Antibody Fv variants against the mlfA carrier domain

The target is the carrier domain of malformin synthetase mlfA from Aspergillus vadensis. The site spans helices and loops, with a hydrophobic patch beside an acidic stretch.

Target sequence: TPASELERTLLELWAATLALDAETIHGDDSFFELGGDSVSAMKLVATARDKFKLSLSVPQMFRYPTIRQLAAEFGGPA

Starting Fv: VH: EVQLVQSGAEVKKPGSSVKVSCKASGGTSSNPASSWVRQAPGQGLEWMGGIMPFIDFTNYAQKFQGRVTITADESTSTAYMELSSLRSEDTAVYYCARGFDRLLAGIASWGQGTLVTVSS VL: NFMLTQPHSVSESPGKTVTISCTRSSGRISRKLLYWYQQRPGSAPTTVIYRGNNRPSGVPDRFSGSIDSSSNSASLTISGLKTEDEADYYCQSYDSLASIIVFGGGTKLTVL

A model of the two together, with the target as the first chain:
């Protein structure tokens, strides 16, 4: 589904940014509980834009700190 | 390096409100998160609520929902906590606390505390 | 929401090492979201460990923090105990899903 594809992309972004094995990351894991911070969130947003053409923002990551939450909000009604 | 100075002690009657201020000086900027933590006599630390100004977000512990209001004035580097409908159980030292960065996660600096005594 | 459980009190002799535990009741404990505060009698708390194992400027290196993922707990270790270390110690974490700060109940350290 579109949500599954977005969650997969976010998982890749989480893993790359946090230097973690993707298989250790679950969709309900908080970016910040996995070791993320404001600096790494900014790096993730830049990578999402540059590599995946996703228009994410740091405030979104603060408000929706898990992959599942962020995917639901990003994929919500236009 | 950041110094937090709170307003002075207050004696209040049940049913009234108190507003404690916390002025920050020194340190670096960039809209740090801040919290209010209280401690009743002989008790542990209790988080009341906090604010993340960077995303215009405020949240409160369930226990204080509806009675506490936390605000910040960035132009004066001053945060405020107002607690209404005071009861004798609200007698405590109230601390302001400033985070390490924009995320409401941990506390880097603590104010000196403000004793609020609620008695009839 | 989760709770952080600490022993009510610990004691140890000057020069020795003490470890204070902090166990998270549910969800995965996170080093980057784990903090320790010292509160001497009559004083405001001060931060002694941030993000699990870092010391703010001015905190002696005999204070250290660690995480044990298998027991879902954190530890504050104080070596070379001094009488000035007698204080209450609180662990704290952040529930990023609920956007709330969670404190442990505190541990009274007595140095005899």
């Amino acid at each position: 589904t579109p949500a599954s594809e977005l969650e997969r992309t976010l998982l890749e972004l989480w893993a790359a940014t946090l230097a973690l094995d993707a298989e250790t990351i679950h969709g309900d894991d908080s970016f910040f509980e996995l070791g993320g911070d404001s600096v790494s969130a900014m790096k993730l947003v830049a990578t999402a834009r540059d590599k995946f053409k996703l228009s994410l923002s740091v405030p979104q990551m603060f408000r929706y700190p898990t992959i599942r939450q962020l995917a639901a909000e990003f994929g919500g009604p236009a | 390096e950041v110094q937090l100075v709170q307003s002075g002690a207050e004696v209040k009657k049940p049913g009234s409100s108190v507003k404690v201020s916390c002025k920050a000086s020194g340190g670096t900027s960039s809209n740090p998160a801040s919290s209010w933590v209280r401690q009743a006599p002989g008790q542990g630390l209790e988080w009341m609520g906090g604010i993340m100004p960077f995303i215009d977000f405020t949240n409160y512990a369930q226990k204080f929902q509806g009675r506490v209001t936390i605000t910040a004035d960035e132009s004066t580097s001053t945060a405020y906590m107002e607690l209404s409908s005071l009861r004798s159980e609200d007698t405590a030292v109230y601390y302001c606390a400033r985070g390490f960065d924009r995320l409401l996660a941990g506390i880097a600096s603590w104010g000196q505390g403000t004793l609020v005594t609620v008695s009839s | 929401n989760f709770m952080l459980t600490q022993p009510h009190s610990v004691s140890e002799s000057p020069g020795k090492t003490v470890t204070i535990s902090c166990t998270r009741s549910s969800g995965r404990i996170s080093r980057k979201l784990l903090y320790w505060y010292q509160q001497r009698p009559g004083s405001a708390p001060t931060t002694v460990i941030y993000r699990g194992n870092n010391r703010p400027s001015g905190v002696p290196d005999r204070f250290s923090g660690s995480i044990d993922s298998s027991s879902n707990s954190a530890s504050l270790t104080i070596s070379g105990l001094k009488t000035e270390d007698e204080a209450d110690y609180y662990c704290q974490s952040y529930d990023s899903l609920a956007s709330i700060i969670v404190f442990g109940g505190g541990t009274k350290l007595t140095v005899l």

Binder residues are marked VH or VL and numbered sequentially along each chain. At the start, CDR-H2 and CDR-H3 cover target Phe32, Val58, Pro59 and Phe62, while CDR-L1 lies along target Glu33, Gly35 and Asp37. All structures and binding changes here are computed, and none has been measured at the bench.

Step 1 is VH L103V/VL L97F, and this variant's affinity is estimated to be lower than that of the starting design. Beforehand, VH Leu103 rests against target Phe32 and Phe62, and VL Leu97 grazes target Pro65, Thr66 and Gln69. A shorter valine may reach the two rings less well, but the variant cannot be placed reliably, so its contacts are unknown. Neither swap is kept.

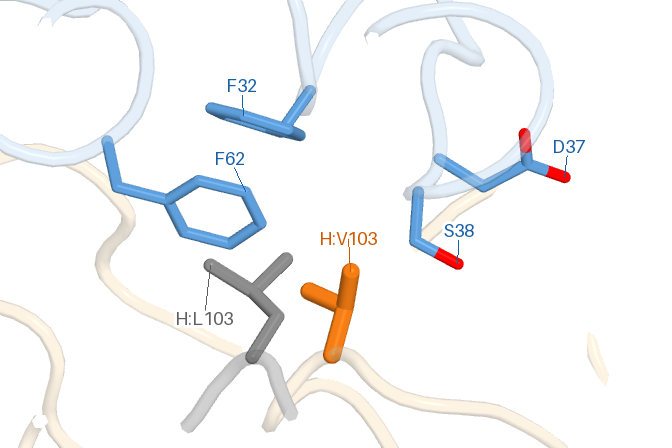
VH L103V near target Phe32 and Phe62, with the old side chain gray, the new one orange and target residues blue. Here and below, any dashes link polar atoms that lie close in one sampled model; a bond that most other predictions lack is treated as absent in the text.

Step 2 is VH F54Y/R102F, which our model suggests enhances recognition of the target. VH Arg102 meets only target Phe62, whereas phenylalanine also reaches Ser38, Met42 and Val58, a mostly nonpolar surface that plausibly suits a ring better than a charge. VH Tyr54 keeps target Pro59 but lets go of Val58, and VH Asp101 gains a hydrogen bond to target Ser38. The swaps share the credit and both carry forward.

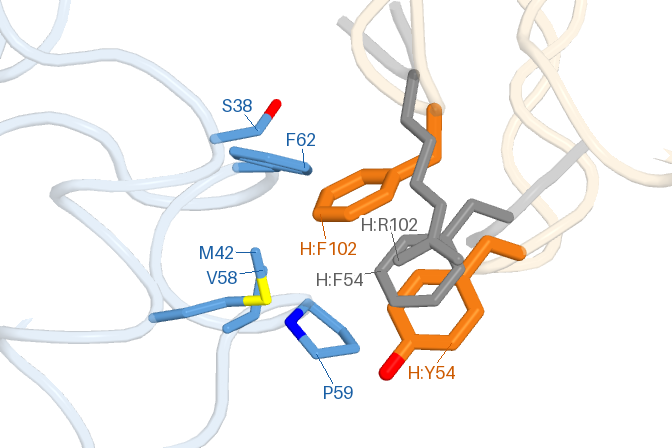
VH F54Y/R102F with target Ser38, Met42, Val58, Pro59 and Phe62.

In step 3, VH F57I/F102D is predicted to weaken binding. VH Asp102 trades the ring's broad packing for a backbone hydrogen bond with target Ser38, and VH Asp101 loses its own bond to that serine. A carboxylate is probably a poor match for this surface. VH position 57 only brushes target Arg63 with either side chain. The pair is dropped.

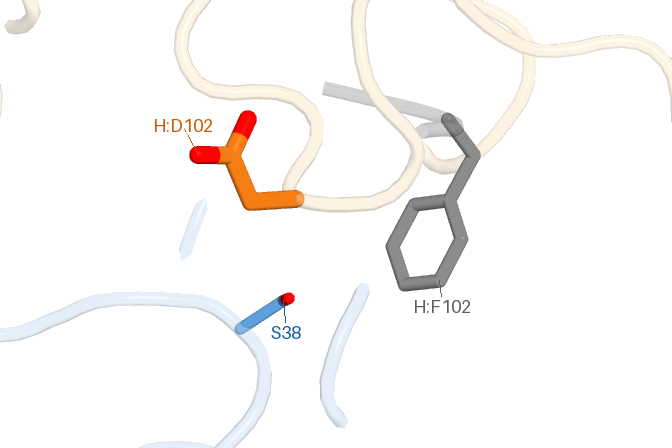
VH F102D beside target Ser38, with the old binder laid onto the new pose.

Carrying VH Y54F/VL K32F in step 4, the Fv is expected to bind more strongly than the best design so far. VL Lys32 has a salt bridge to target Asp37 and a hydrogen bond to the Gly35 backbone. Phenylalanine gives up both and lies against target Leu34 and Gly35, while VL Arg51 takes over the backbone bond. Target Glu33 loses its salt bridge with VL Arg24 but also the nearby like charge of VL Asp95. The restored VH Phe54 just skims target Val58. Nonpolar packing may repay the lost charge pairs, and both swaps stay.

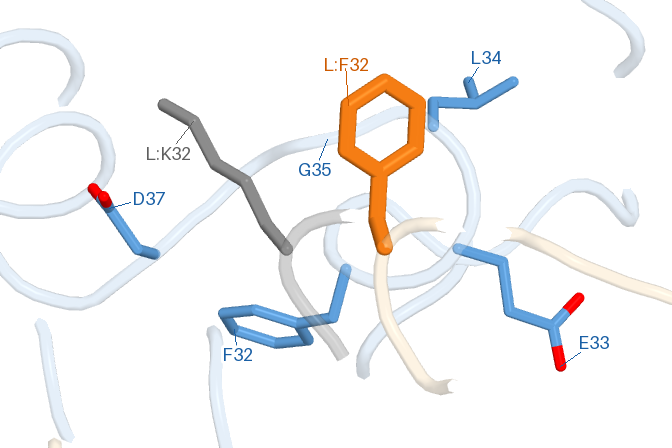
VL K32F with target Leu34, Gly35 and Asp37.

Adding VH F54V/VL S30D in step 5 should, by prediction, make binding much weaker. VL Ser30 sits against target Glu33 and hydrogen bonds to its backbone, so an aspartate there could be repelled. Valine also removes the VH ring near target Val58. No dependable pose emerges to test either explanation, and the swaps are discarded.

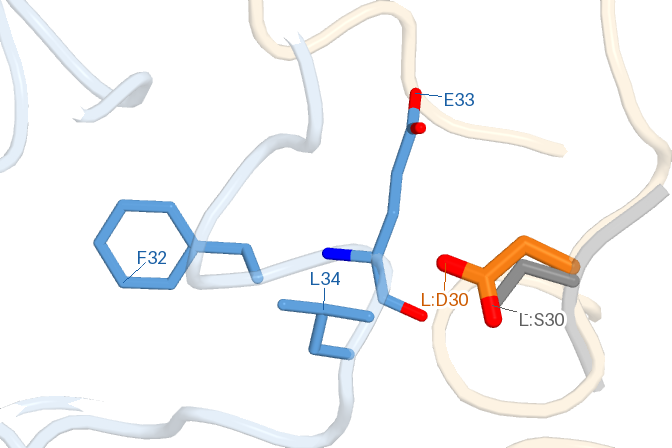
VL S30D near target Phe32, Glu33 and Leu34.

Step 6 makes the VL S30E/F32V variant, whose affinity is estimated to be far lower than that of the best design so far. An acid again replaces the serine beside target Glu33, and valine offers less surface to target Leu34 and Gly35. Either could hurt, though the variant's placement is too uncertain to show how. The step 4 design stands.

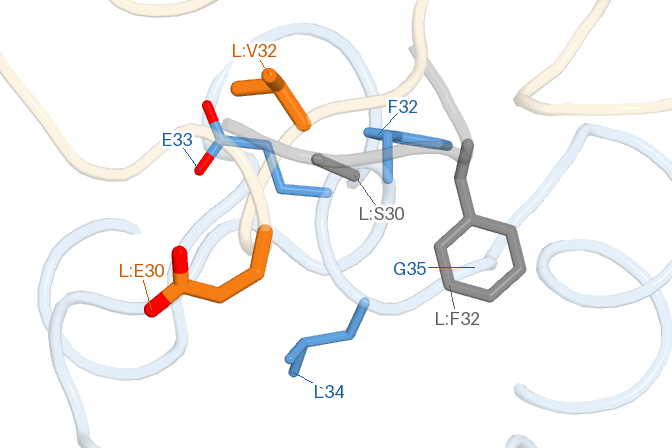
VL S30E/F32V laid onto the earlier design's pose, by target Glu33, Leu34 and Gly35.

For step 7, our model suggests that VL F32E/L33Q greatly hinders recognition. VL Glu32 retains target Gly35 but loses Leu34. VL Leu33 nestles against target Phe32 and Glu33, and glutamine replaces that packing with a hydrogen bond to the target Phe32 backbone. The salt bridge from VL Arg24 to target Glu33 returns, yet polar contacts seem a poor substitute for the hydrophobic pair. Both swaps are set aside.

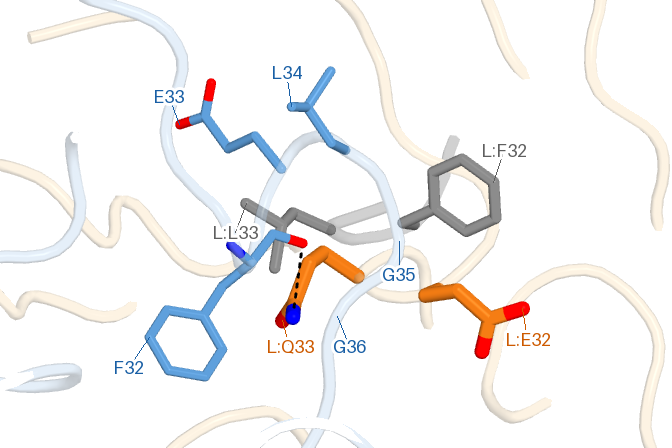
VL F32E/L33Q along target Phe32 through Gly36.

In step 8, VH L103W/VL R51Q weakens predicted binding. Tryptophan touches the same target rings as leucine, Phe32 and Phe62, so its bulk brings no new partner. VL Gln51 loses the arginine's hydrogen bond to the target Gly35 backbone and finds no lasting replacement. Crowding or the missing bond could be responsible, and neither swap is retained.

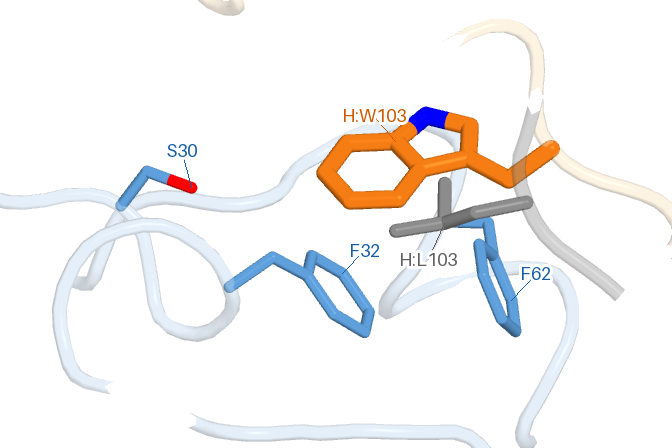
VH L103W with target Ser30, Phe32 and Phe62.

With VH F54L/F102Y in step 9, the Fv is expected to bind much like the best design so far. VH Phe102, which in the step 4 design leans only on target Ser38, becomes a tyrosine that also meets Met42 and Phe62. VH Leu54 makes glancing contact with target Met42 and Val58. The wider packing brings no evident benefit, so both phenylalanines stay.

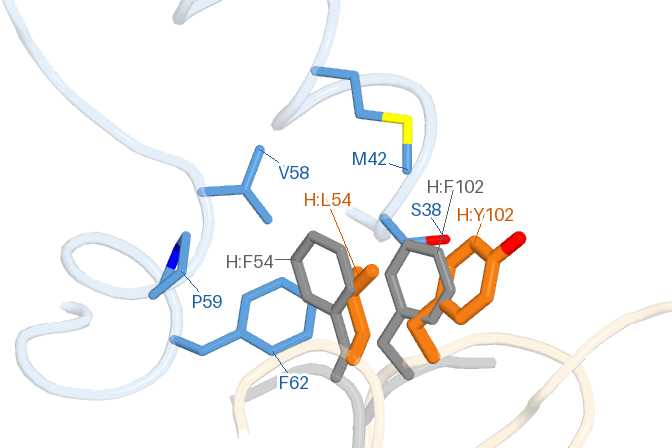
VH F54L/F102Y with target Ser38, Met42, Val58 and Phe62.

Adding VH F102Q/L103I in step 10 should make little difference to modelled binding. VH Gln102 stays against target Ser38 and adds a hydrogen bond to it, while VH Ile103 keeps target Phe32 and Phe62. VH Asp101 comes close to the like charge of target Asp37, which may offset any gain. A ring at VH position 102 appears dispensable in this pairing, but the pair is not adopted.

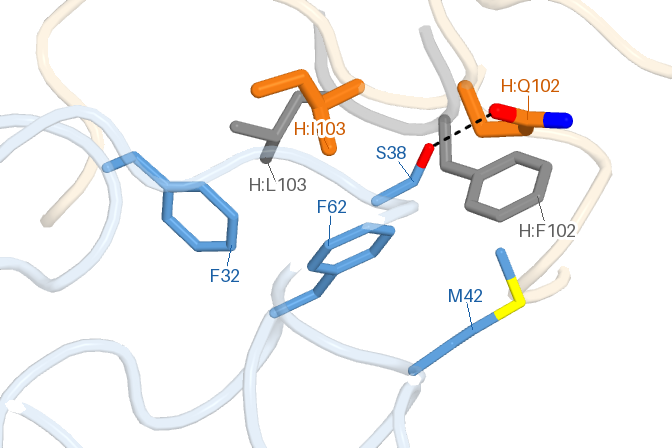
VH F102Q/L103I with target Phe32, Ser38, Met42 and Phe62.

In step 11, the VL S30R/S96E variant's affinity is estimated to fall far below that of the best design so far. VL Arg30 forms a salt bridge with target Glu33 but lacks the serine's backbone bond. VL Glu96 preserves a hydrogen bond to target Ser30 while bringing negative charge near Glu33, and VL Leu33 slips off target Phe32. One new charge pair apparently cannot cover these costs, and the swaps are dropped.

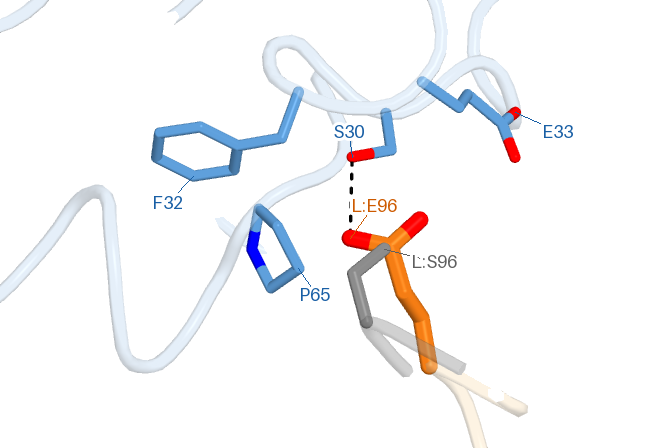
VL S96E with target Ser30, Phe32, Glu33 and Pro65.

Step 12 is VL S30I/L33N, which our model suggests sharply hinders recognition. VL Ile30 touches target Leu34 and has no hydroxyl for the Glu33 backbone, while VL Asn33 keeps target Glu33 but loses Phe32. Elsewhere, VL Arg28 and Arg51 settle on target His26 and Gly35 respectively, and VH Asp101 nears target Asp37. The same bond and packing vanish in step 11, which suggests that at least one matters. Neither swap is kept.

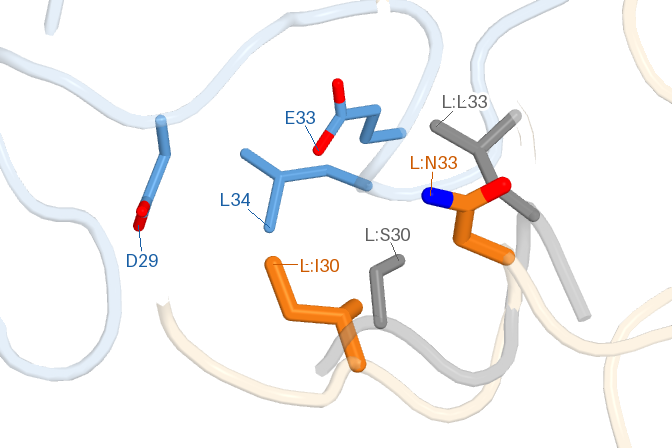
VL S30I/L33N by target Asp29, Glu33 and Leu34, with the old binder laid onto the new pose.

In step 13, VH I55L/VL L97F is computed to weaken binding. VH Leu55 adds target Val58 to its contacts with Pro59 and Phe62, but forfeits the backbone hydrogen bond to target Arg63. VH Leu103 also leaves target Phe62. VL Phe97 sits more fully on the target than leucine does, at Ser30, Pro65 and Thr66, seemingly without making up for the VH losses. The step 4 design remains.

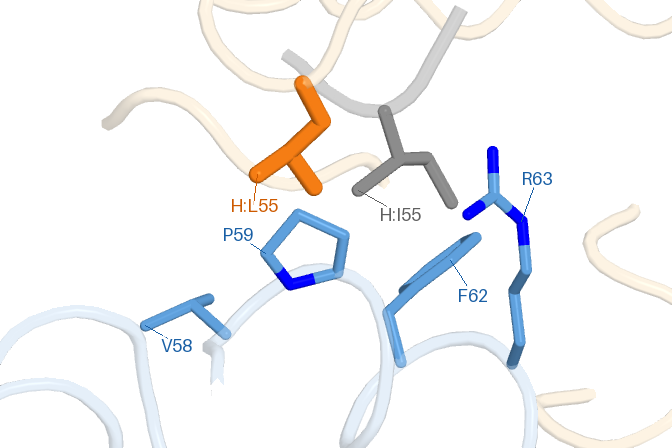
VH I55L with target Val58, Pro59, Phe62 and Arg63.

Carrying VH L103I/VL S99F in step 14, the Fv is predicted to be a stronger binder than the best design so far. VH Ile103 holds target Phe32 and Phe62 just as leucine does. VL Ser99 has no stable contact, and its replacement lightly touches target Phe62 and Arg63. The pair may enclose the hydrophobic patch better, although such small contact changes explain little. Both swaps carry forward.

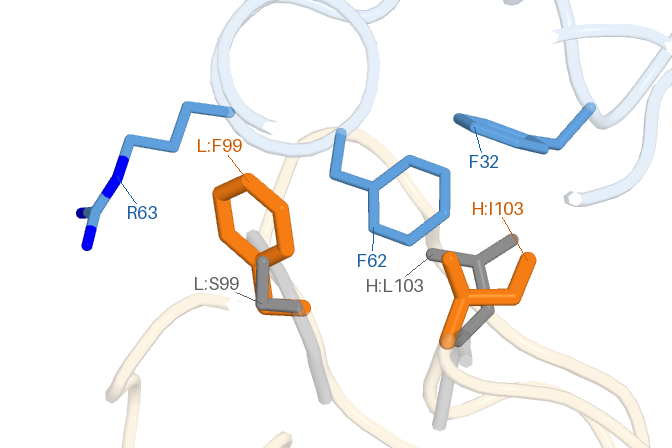
VH L103I/VL S99F with target Phe32, Phe62 and Arg63.

Adding VH I103L/VL L33F in step 15 is expected to make binding much weaker. Both positions keep their partners, including target Phe32, which they share. However, VH Ile55 loses its backbone bond to target Arg63, and VH Asp101 loses its bonds to the side chain and backbone of target Ser38, while VH Phe57 gains contact with target Arg63. The larger VL ring might shift the whole Fv, though it is not tested alone. The pair is discarded.

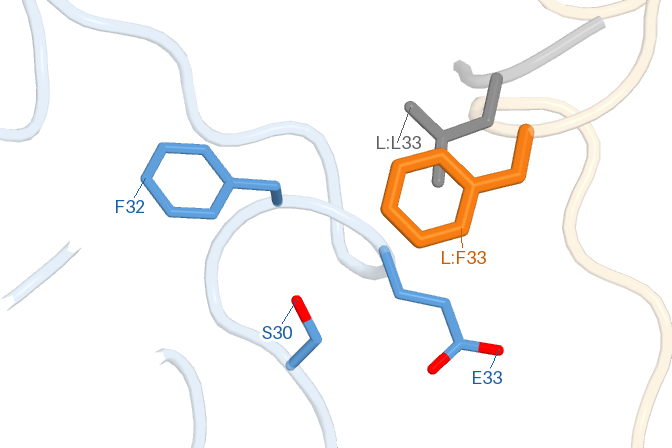
VL L33F with target Ser30, Phe32 and Glu33.

In step 16, the VH A105Y/VL I101A variant's affinity is estimated to be close to that of the best design so far. VH Tyr105 reaches target Phe32 and Phe62, which alanine does not, while VL position 101 has no steady partner either way. VH Met52 and Phe57 gain target Phe62, and VH Asp56 makes a backbone bond with target Arg63. In exchange, VH Phe54 leaves target Pro59 and VH Phe102 leaves target Phe62. Gains and losses appear to cancel, and the swaps are not taken up.

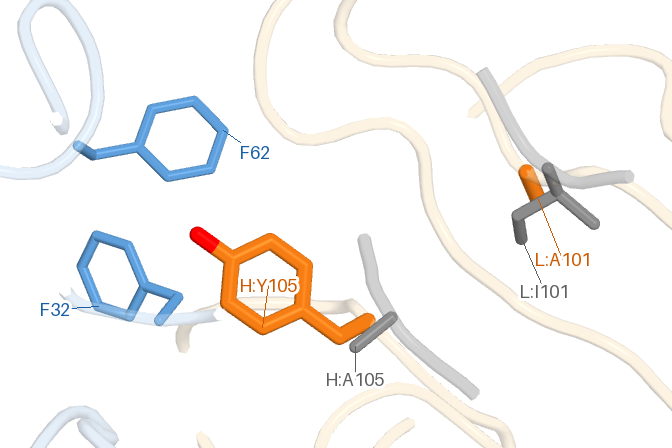
VH A105Y/VL I101A with target Phe32 and Phe62.

The best design overall comes from step 14 and differs from the start by VH R102F/L103I and VL K32F/S99F. It is predicted to bind far better than the start, with moderate confidence in the modelled interface.

Final Fv: VH: EVQLVQSGAEVKKPGSSVKVSCKASGGTSSNPASSWVRQAPGQGLEWMGGIMPFIDFTNYAQKFQGRVTITADESTSTAYMELSSLRSEDTAVYYCARGFDFILAGIASWGQGTLVTVSS VL: NFMLTQPHSVSESPGKTVTISCTRSSGRISRFLLYWYQQRPGSAPTTVIYRGNNRPSGVPDRFSGSIDSSSNSASLTISGLKTEDEADYYCQSYDSLAFIIVFGGGTKLTVL

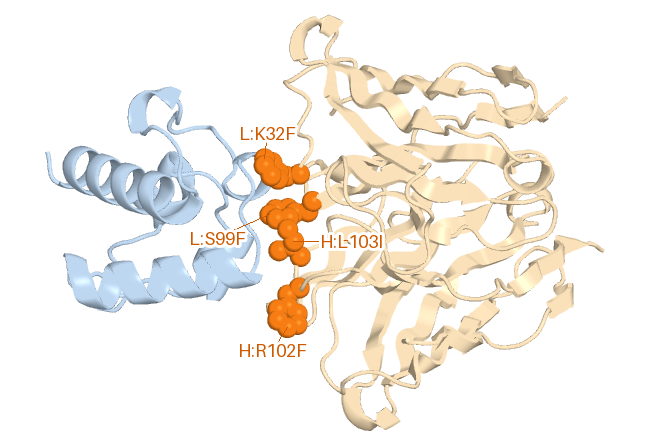
The final complex, with the target pale blue, the binder pale orange and side chains that differ from the start as orange spheres.

The predictions favor hydrophobic cover for target Phe32, Val58, Pro59 and Phe62, supplied by VH Phe54, Ile55, Phe102 and Ile103. VH position 102 also accepts tyrosine or glutamine in the pairs tried, so being uncharged may matter more than being aromatic. In CDR-L1, they favor a small hydrogen-bonding serine at VL 30, a ring at VL 32 over target Leu34 and Gly35, and leucine at VL 33. Further hydrogen bonds edge the site, from VH Ile55, VH Asp101, VL Arg51 and VL Ser96 to target Arg63, Ser38, Gly35 and Ser30 respectively.

Since swaps come in pairs, these preferences are inferences. The predictions argue against new acids near target Glu33 or at VH 102, and against added packing that costs existing hydrogen bonds. Most consistently, every variant that replaces VL Ser30 or VL Leu33 is predicted to bind far more weakly.